The surface this nanobody covers on ribosome-binding factor A, from Alphaproteobacteria, is a face of β-strands with a loop and a helix at its edge. Every structure and binding verdict here is computed, and none is measured.

The target reads: MARKTNAPGLPSQRQLRAGELIRHAVSDILAREDLRDPDLVGVIVTVGEVRCSPDLRHANIFVSPLGDDSEAGRGKLAEALNRAAGFLRGRLGREIDMKFTPQLHFIADKSYDEATAIDRLLADPRVRRDLDPE

The starting nanobody reads: QVQLVESGGGLVQAGGSLRLSCAASGFTVRKFWMYWYRQAPGKEREWVAAISSKGDDTEYADSVKGRFTISRDNAKNTVYLQMNSLKPEDTAVYYCYVLMRRDYWGQGTQVTVSA

Numbering is sequential along each chain, with no antibody scheme. Each mutant is compared with the reference, the best design so far.

## Mutant 1

If we make D103→E + Y104→E in CDR3, do we lose affinity? Yes, predicted affinity falls. E103 keeps the aspartate's hydrogen bond to target Q15 and adds packing on target G9, while E104 gives up the tyrosine's faint touch on target E114. The pose shifts, and the added negative charge may be unwelcome near that glutamate.

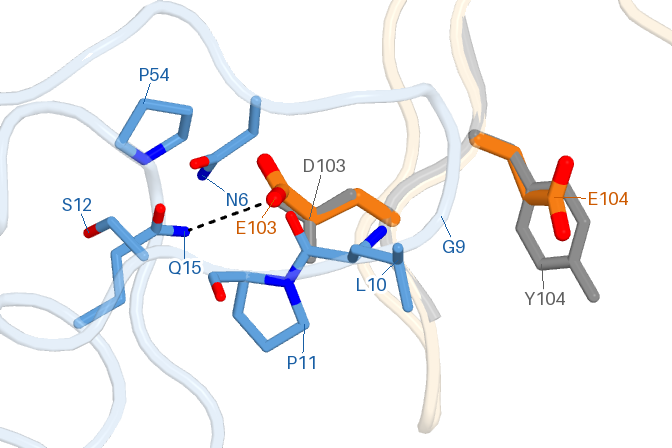
D103→E + Y104→E near target G9 and Q15, with the old binder laid onto the new pose; old side chains are gray, new ones orange and target residues blue. Dashes in these pictures mark polar contacts in a single prediction; only those that persist from model to model count as bonds in the text.

## Mutant 2

How does S53→N + L99→V affect the thermodynamic favourability of binding? It is predicted to go down. In CDR3, L99 lies against target R51, C52, S53 and N60. The shorter valine keeps the backbone hydrogen bond to N60 but packs only on R51. In CDR2, N53 loses a marginal contact with target H105, so both edits remove something without replacing it.

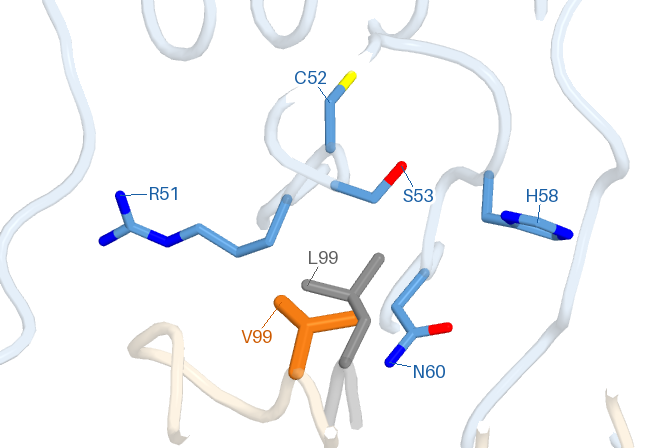
L99→V beside target R51, C52, S53 and N60.

## Mutant 3

Suppose I claim that F32→Y + Y35→D + Y97→A + L99→S impairs recognition of the target. True? True, and severely, by prediction. No reliable pose emerges. In the reference, F32 rests on target I107, Y35 on target S53, Y97 on target P54 and L99 on the strands. Shrinking the last three plausibly strips away too much packing surface.

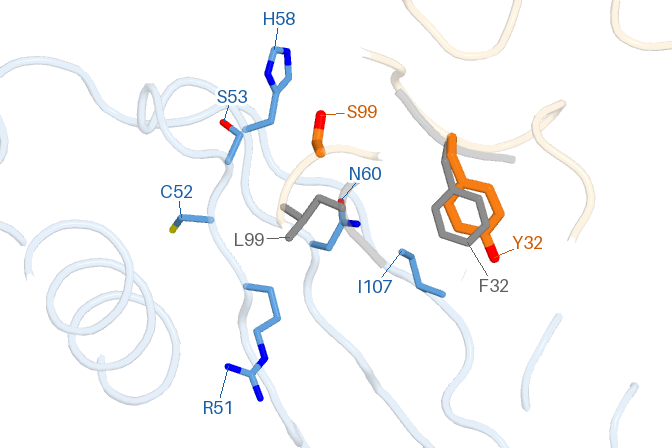
L99→S and F32→Y, laid onto the earlier pose, near target R51, N60 and I107.

## Mutant 4

If the reference acquires L99→F + D103→P, which way does binding move? Sharply downward, most likely. The complex cannot be modelled with confidence. Phenylalanine may be too bulky for the leucine's place by target R51 and N60. Proline cannot make the aspartate's side-chain hydrogen bond to target Q15, and it constrains the CDR3 backbone.

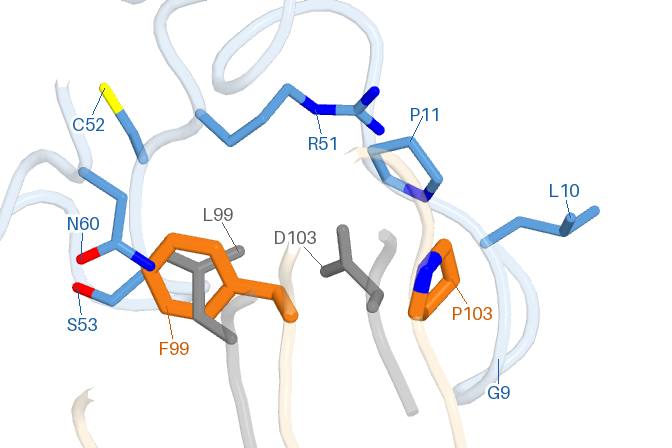
L99→F + D103→P near target G9, P11, R51 and N60.

## Mutant 5

After W33→H + E59→S + Y97→W + R101→N, does the binder attach better? No, it is predicted to attach far less well. Again the pose is unresolved. R101 in CDR3 forms salt bridges with target E49 and D109, which neutral asparagine cannot. The packing of W33 on target H58 and of Y97 on target P54 is also at stake, while E59 only grazes the target. We cannot blame any one edit.

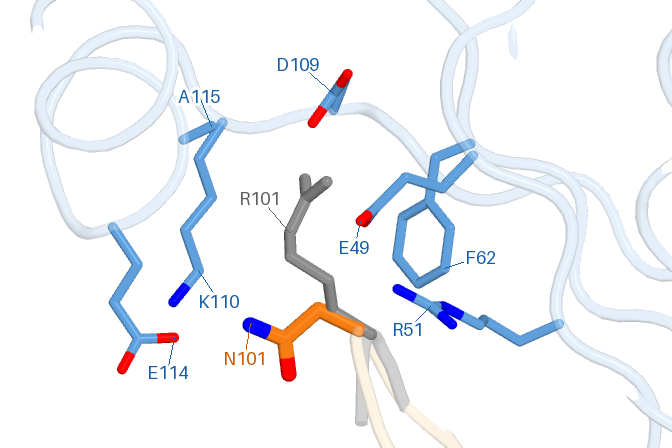
R101→N, laid onto the earlier pose, near target E49, F62 and D109.

## Mutant 6

Does Y97→M + M100→Y cost us affinity? Yes, computed affinity drops. Y100 gains packing on target F62 and I118, where methionine made only glancing contacts, and D103 reaches target P54 as the pose shifts. But M97 hardly meets P54. Tyrosine's flat ring suits a proline, and its loss may outweigh the gains.

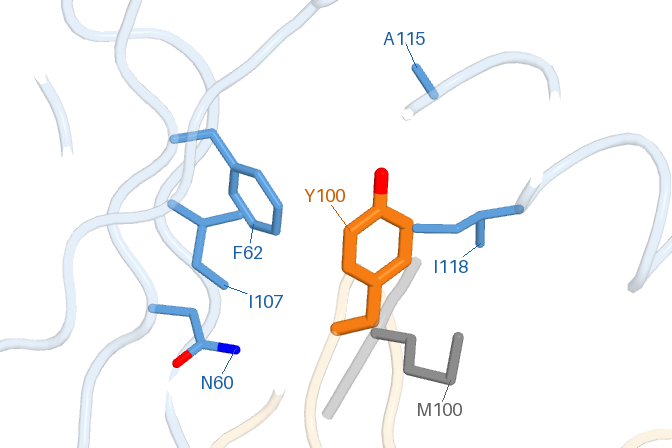
M100→Y near target F62 and I118, with the old binder laid onto the new pose.

## Mutant 7

What does F32→W + R102→N do to the favourability of binding? It rises greatly in the prediction, and this mutant becomes the reference. W32 in CDR1 packs on target I107 as phenylalanine did, with a larger ring. R102 had no stable partner, and N102 just brushes target R51. Removing a positive charge near that arginine may help, and the pose shifts, but these small contact changes hardly explain so large a gain.

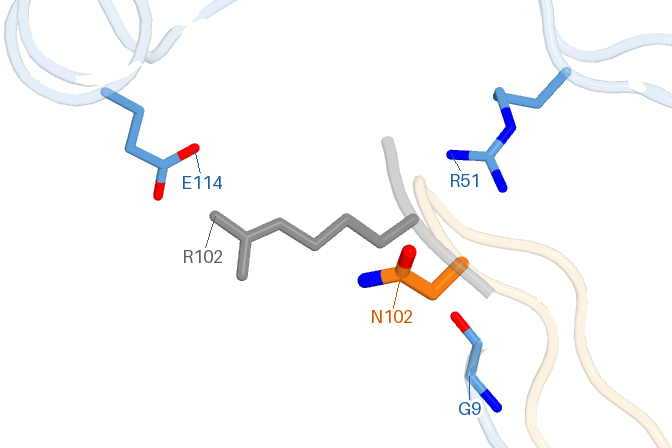
R102→N near target G9, R51 and E114.

## Mutant 8

Is it true that D57→E + Y97→D impairs recognition? Yes, predicted recognition suffers badly. No dependable pose is found. D57 in CDR2 only skims target Q103, and glutamate keeps its charge. The likelier cause is at binder position 97, where a small charged group replaces the ring covering target P54.

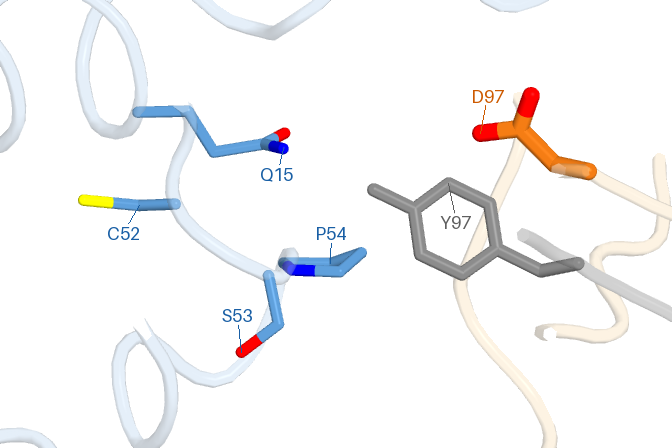
Y97→D near target Q15, S53 and P54.

## Mutant 9

Imagine the reference with S53→P + L99→I + D103→Q + Y104→M. Where does binding go? Upward, most likely, and we carry all four edits forward. P53 packs on target H105 and M104 on target P8, where their predecessors had no steady contact. Binder Q103 gives up the aspartate's salt bridge to target R51, keeps the hydrogen bonds to target G9 and Q15, and adds packing on target P11.

I99 loses the same packing that valine lost, so that loss alone need not sink a design. The pose shifts, bringing Y35 onto target S53 and framework W47 onto target D55.

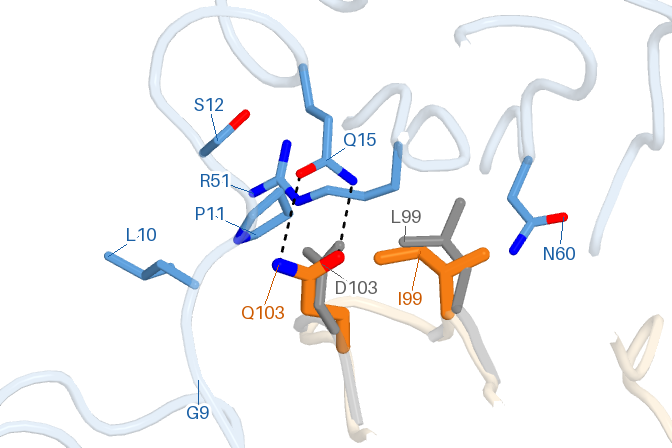
D103→Q and L99→I near target G9, P11, Q15 and R51, with the old binder laid onto the new pose.

## Mutant 10

Does the binder hold on better after Y35→D + P53→R + D57→S + R101→E? No, its modelled hold is much weaker. E101 keeps the backbone hydrogen bond to target R51 and the packing on target F62, but loses the salt bridges to target E49 and D109. An acid facing acids probably repels. S57 also drops a hydrogen bond to target Q103, and D35 leaves target S53. In the shifted pose, new hydrogen bonds from D35 to target H58 and R53 to target H105 do not compensate.

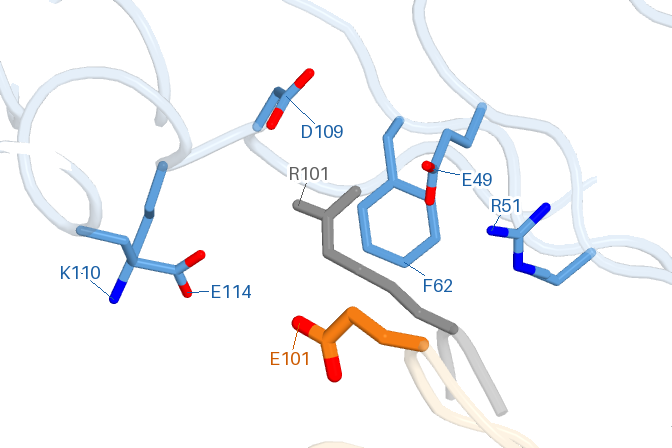
R101→E near target E49, R51, F62 and D109.

## Mutant 11

Do we lose affinity with T28→L + K54→G? No, we are predicted to gain it, and this becomes the reference. Neither position, in CDR1 and CDR2 respectively, has a steady target contact before or after, so the effect is presumably indirect. Elsewhere, binder I99, Q103 and M104 gain packing on target P11, L10 and A7 in turn, while W33 leaves target Q103 and W47 leaves target D55.

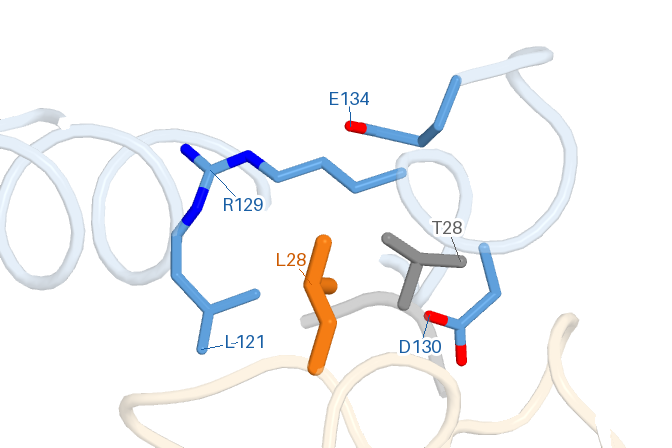
T28→L, with target L121, R129, D130 and E134.

## Mutant 12

How does the favourability of binding respond to N102→R + M104→Y? It is computed to stay about the same, so the reference stands. R102 keeps contact with target G9 but not P8, and Y104 loses methionine's packing on target N6, A7 and P8. The pose shifts, and Y97 loses a hydrogen bond to target Q15. The contacts do not explain why this costs so little.

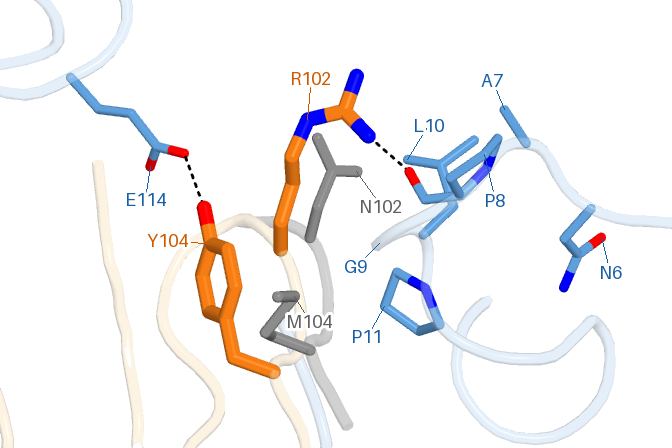
N102→R + M104→Y beside target N6, A7, P8 and G9.

## Mutant 13

Someone says K31→E + N102→R would impair recognition. True? Not true; predicted recognition stays steady, and we keep the reference. R102 packs on target P8 and G9 as asparagine does, while E31 in CDR1 trades a backbone hydrogen bond to target H105 for a light touch. Arginine is tolerated at 102 again, which cautions us against crediting its removal for the gain in mutant 7.

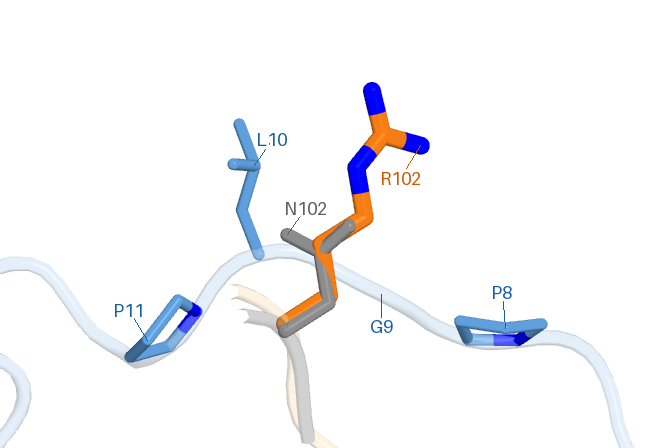
N102→R beside target P8 and G9.

## Mutant 14

Give the reference R30→Y + Q103→E, and which way does binding move? Probably nowhere, so the reference stays. Binder position 30 makes no lasting contact either way. E103 loses hydrogen bonds to target Q15 and the backbone of L10, yet keeps its backbone pairing with target G9 and its packing on target L10 and P11. These may be enough to hold the loop.

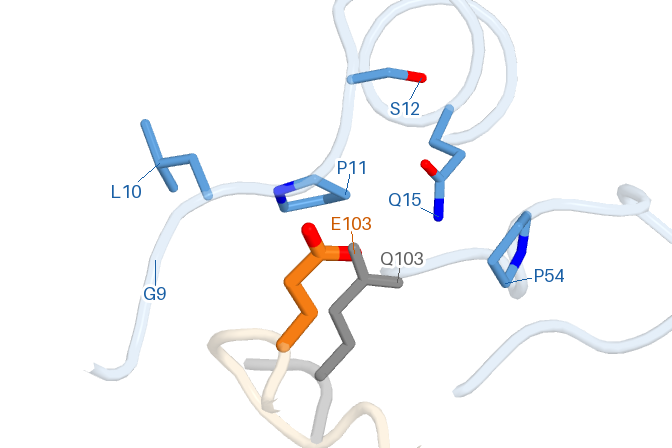
Q103→E beside target G9, L10, P11 and Q15.

## Mutant 15

With L28→Y + W33→H in CDR1, does the binder attach better than before? No, it is expected to attach less well. Binder position 28 still has no steady partner. H33 keeps tryptophan's packing on target H58 and even adds H105, so the contacts do not account for the decline. The smaller, more polar ring may bury less surface, or the edit at 28 may act indirectly.

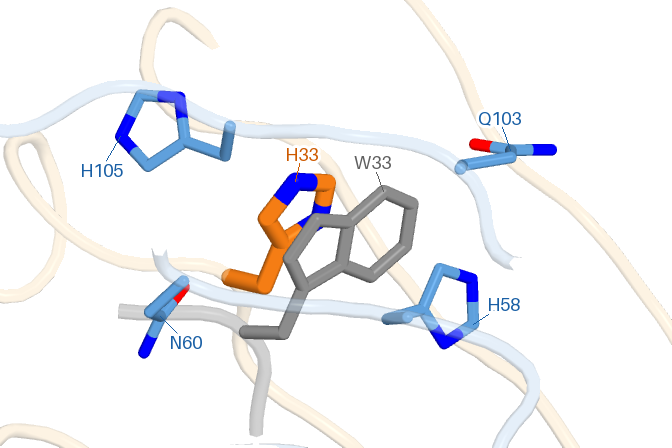
W33→H near target H58, N60 and H105.

## What this target asks of a binder

The best design is mutant 11, which carries T28→L + F32→W + S53→P + K54→G + L99→I + R102→N + D103→Q + Y104→M. It is predicted to bind far better than the start, with a confidently modelled interface.

Its sequence is: QVQLVESGGGLVQAGGSLRLSCAASGFLVRKWWMYWYRQAPGKEREWVAAISPGGDDTEYADSVKGRFTISRDNAKNTVYLQMNSLKPEDTAVYYCYVIMRNQMWGQGTQVTVSA

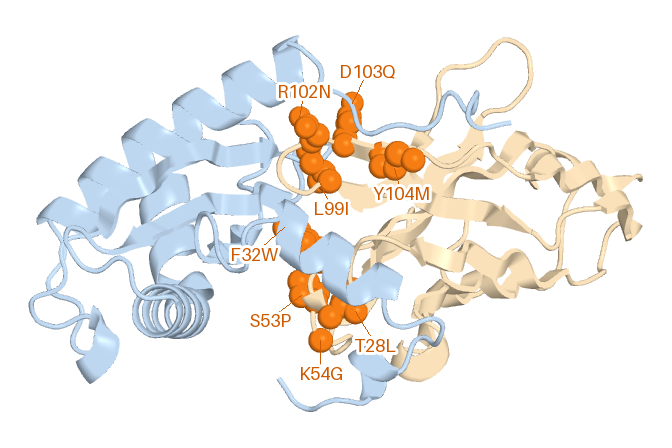
The whole final complex, with the target pale blue, the binder pale orange and side chains that differ from the start as orange spheres.

Since every mutant combines edits, preferences at single positions remain inferences. On the strands, the predictions favor arginine at binder position 101, between target E49 and D109, and isoleucine or leucine at 99, packing on target R51 with a backbone hydrogen bond to N60. They favor aromatic rings around this core: W32 on target F62 and I107, W33 and Y35 on target H58, and Y97 with framework Y37 and W105 on target P54. Binder P53 adds packing on target H105.

Along the target's N-terminal loop, binder Q103 and M104 supply backbone pairing and packing, although positions 102 to 104 tolerate some change. The predictions argue against removing or reversing the charge at 101, replacing Y97, putting aspartate at 35, or shrinking W33.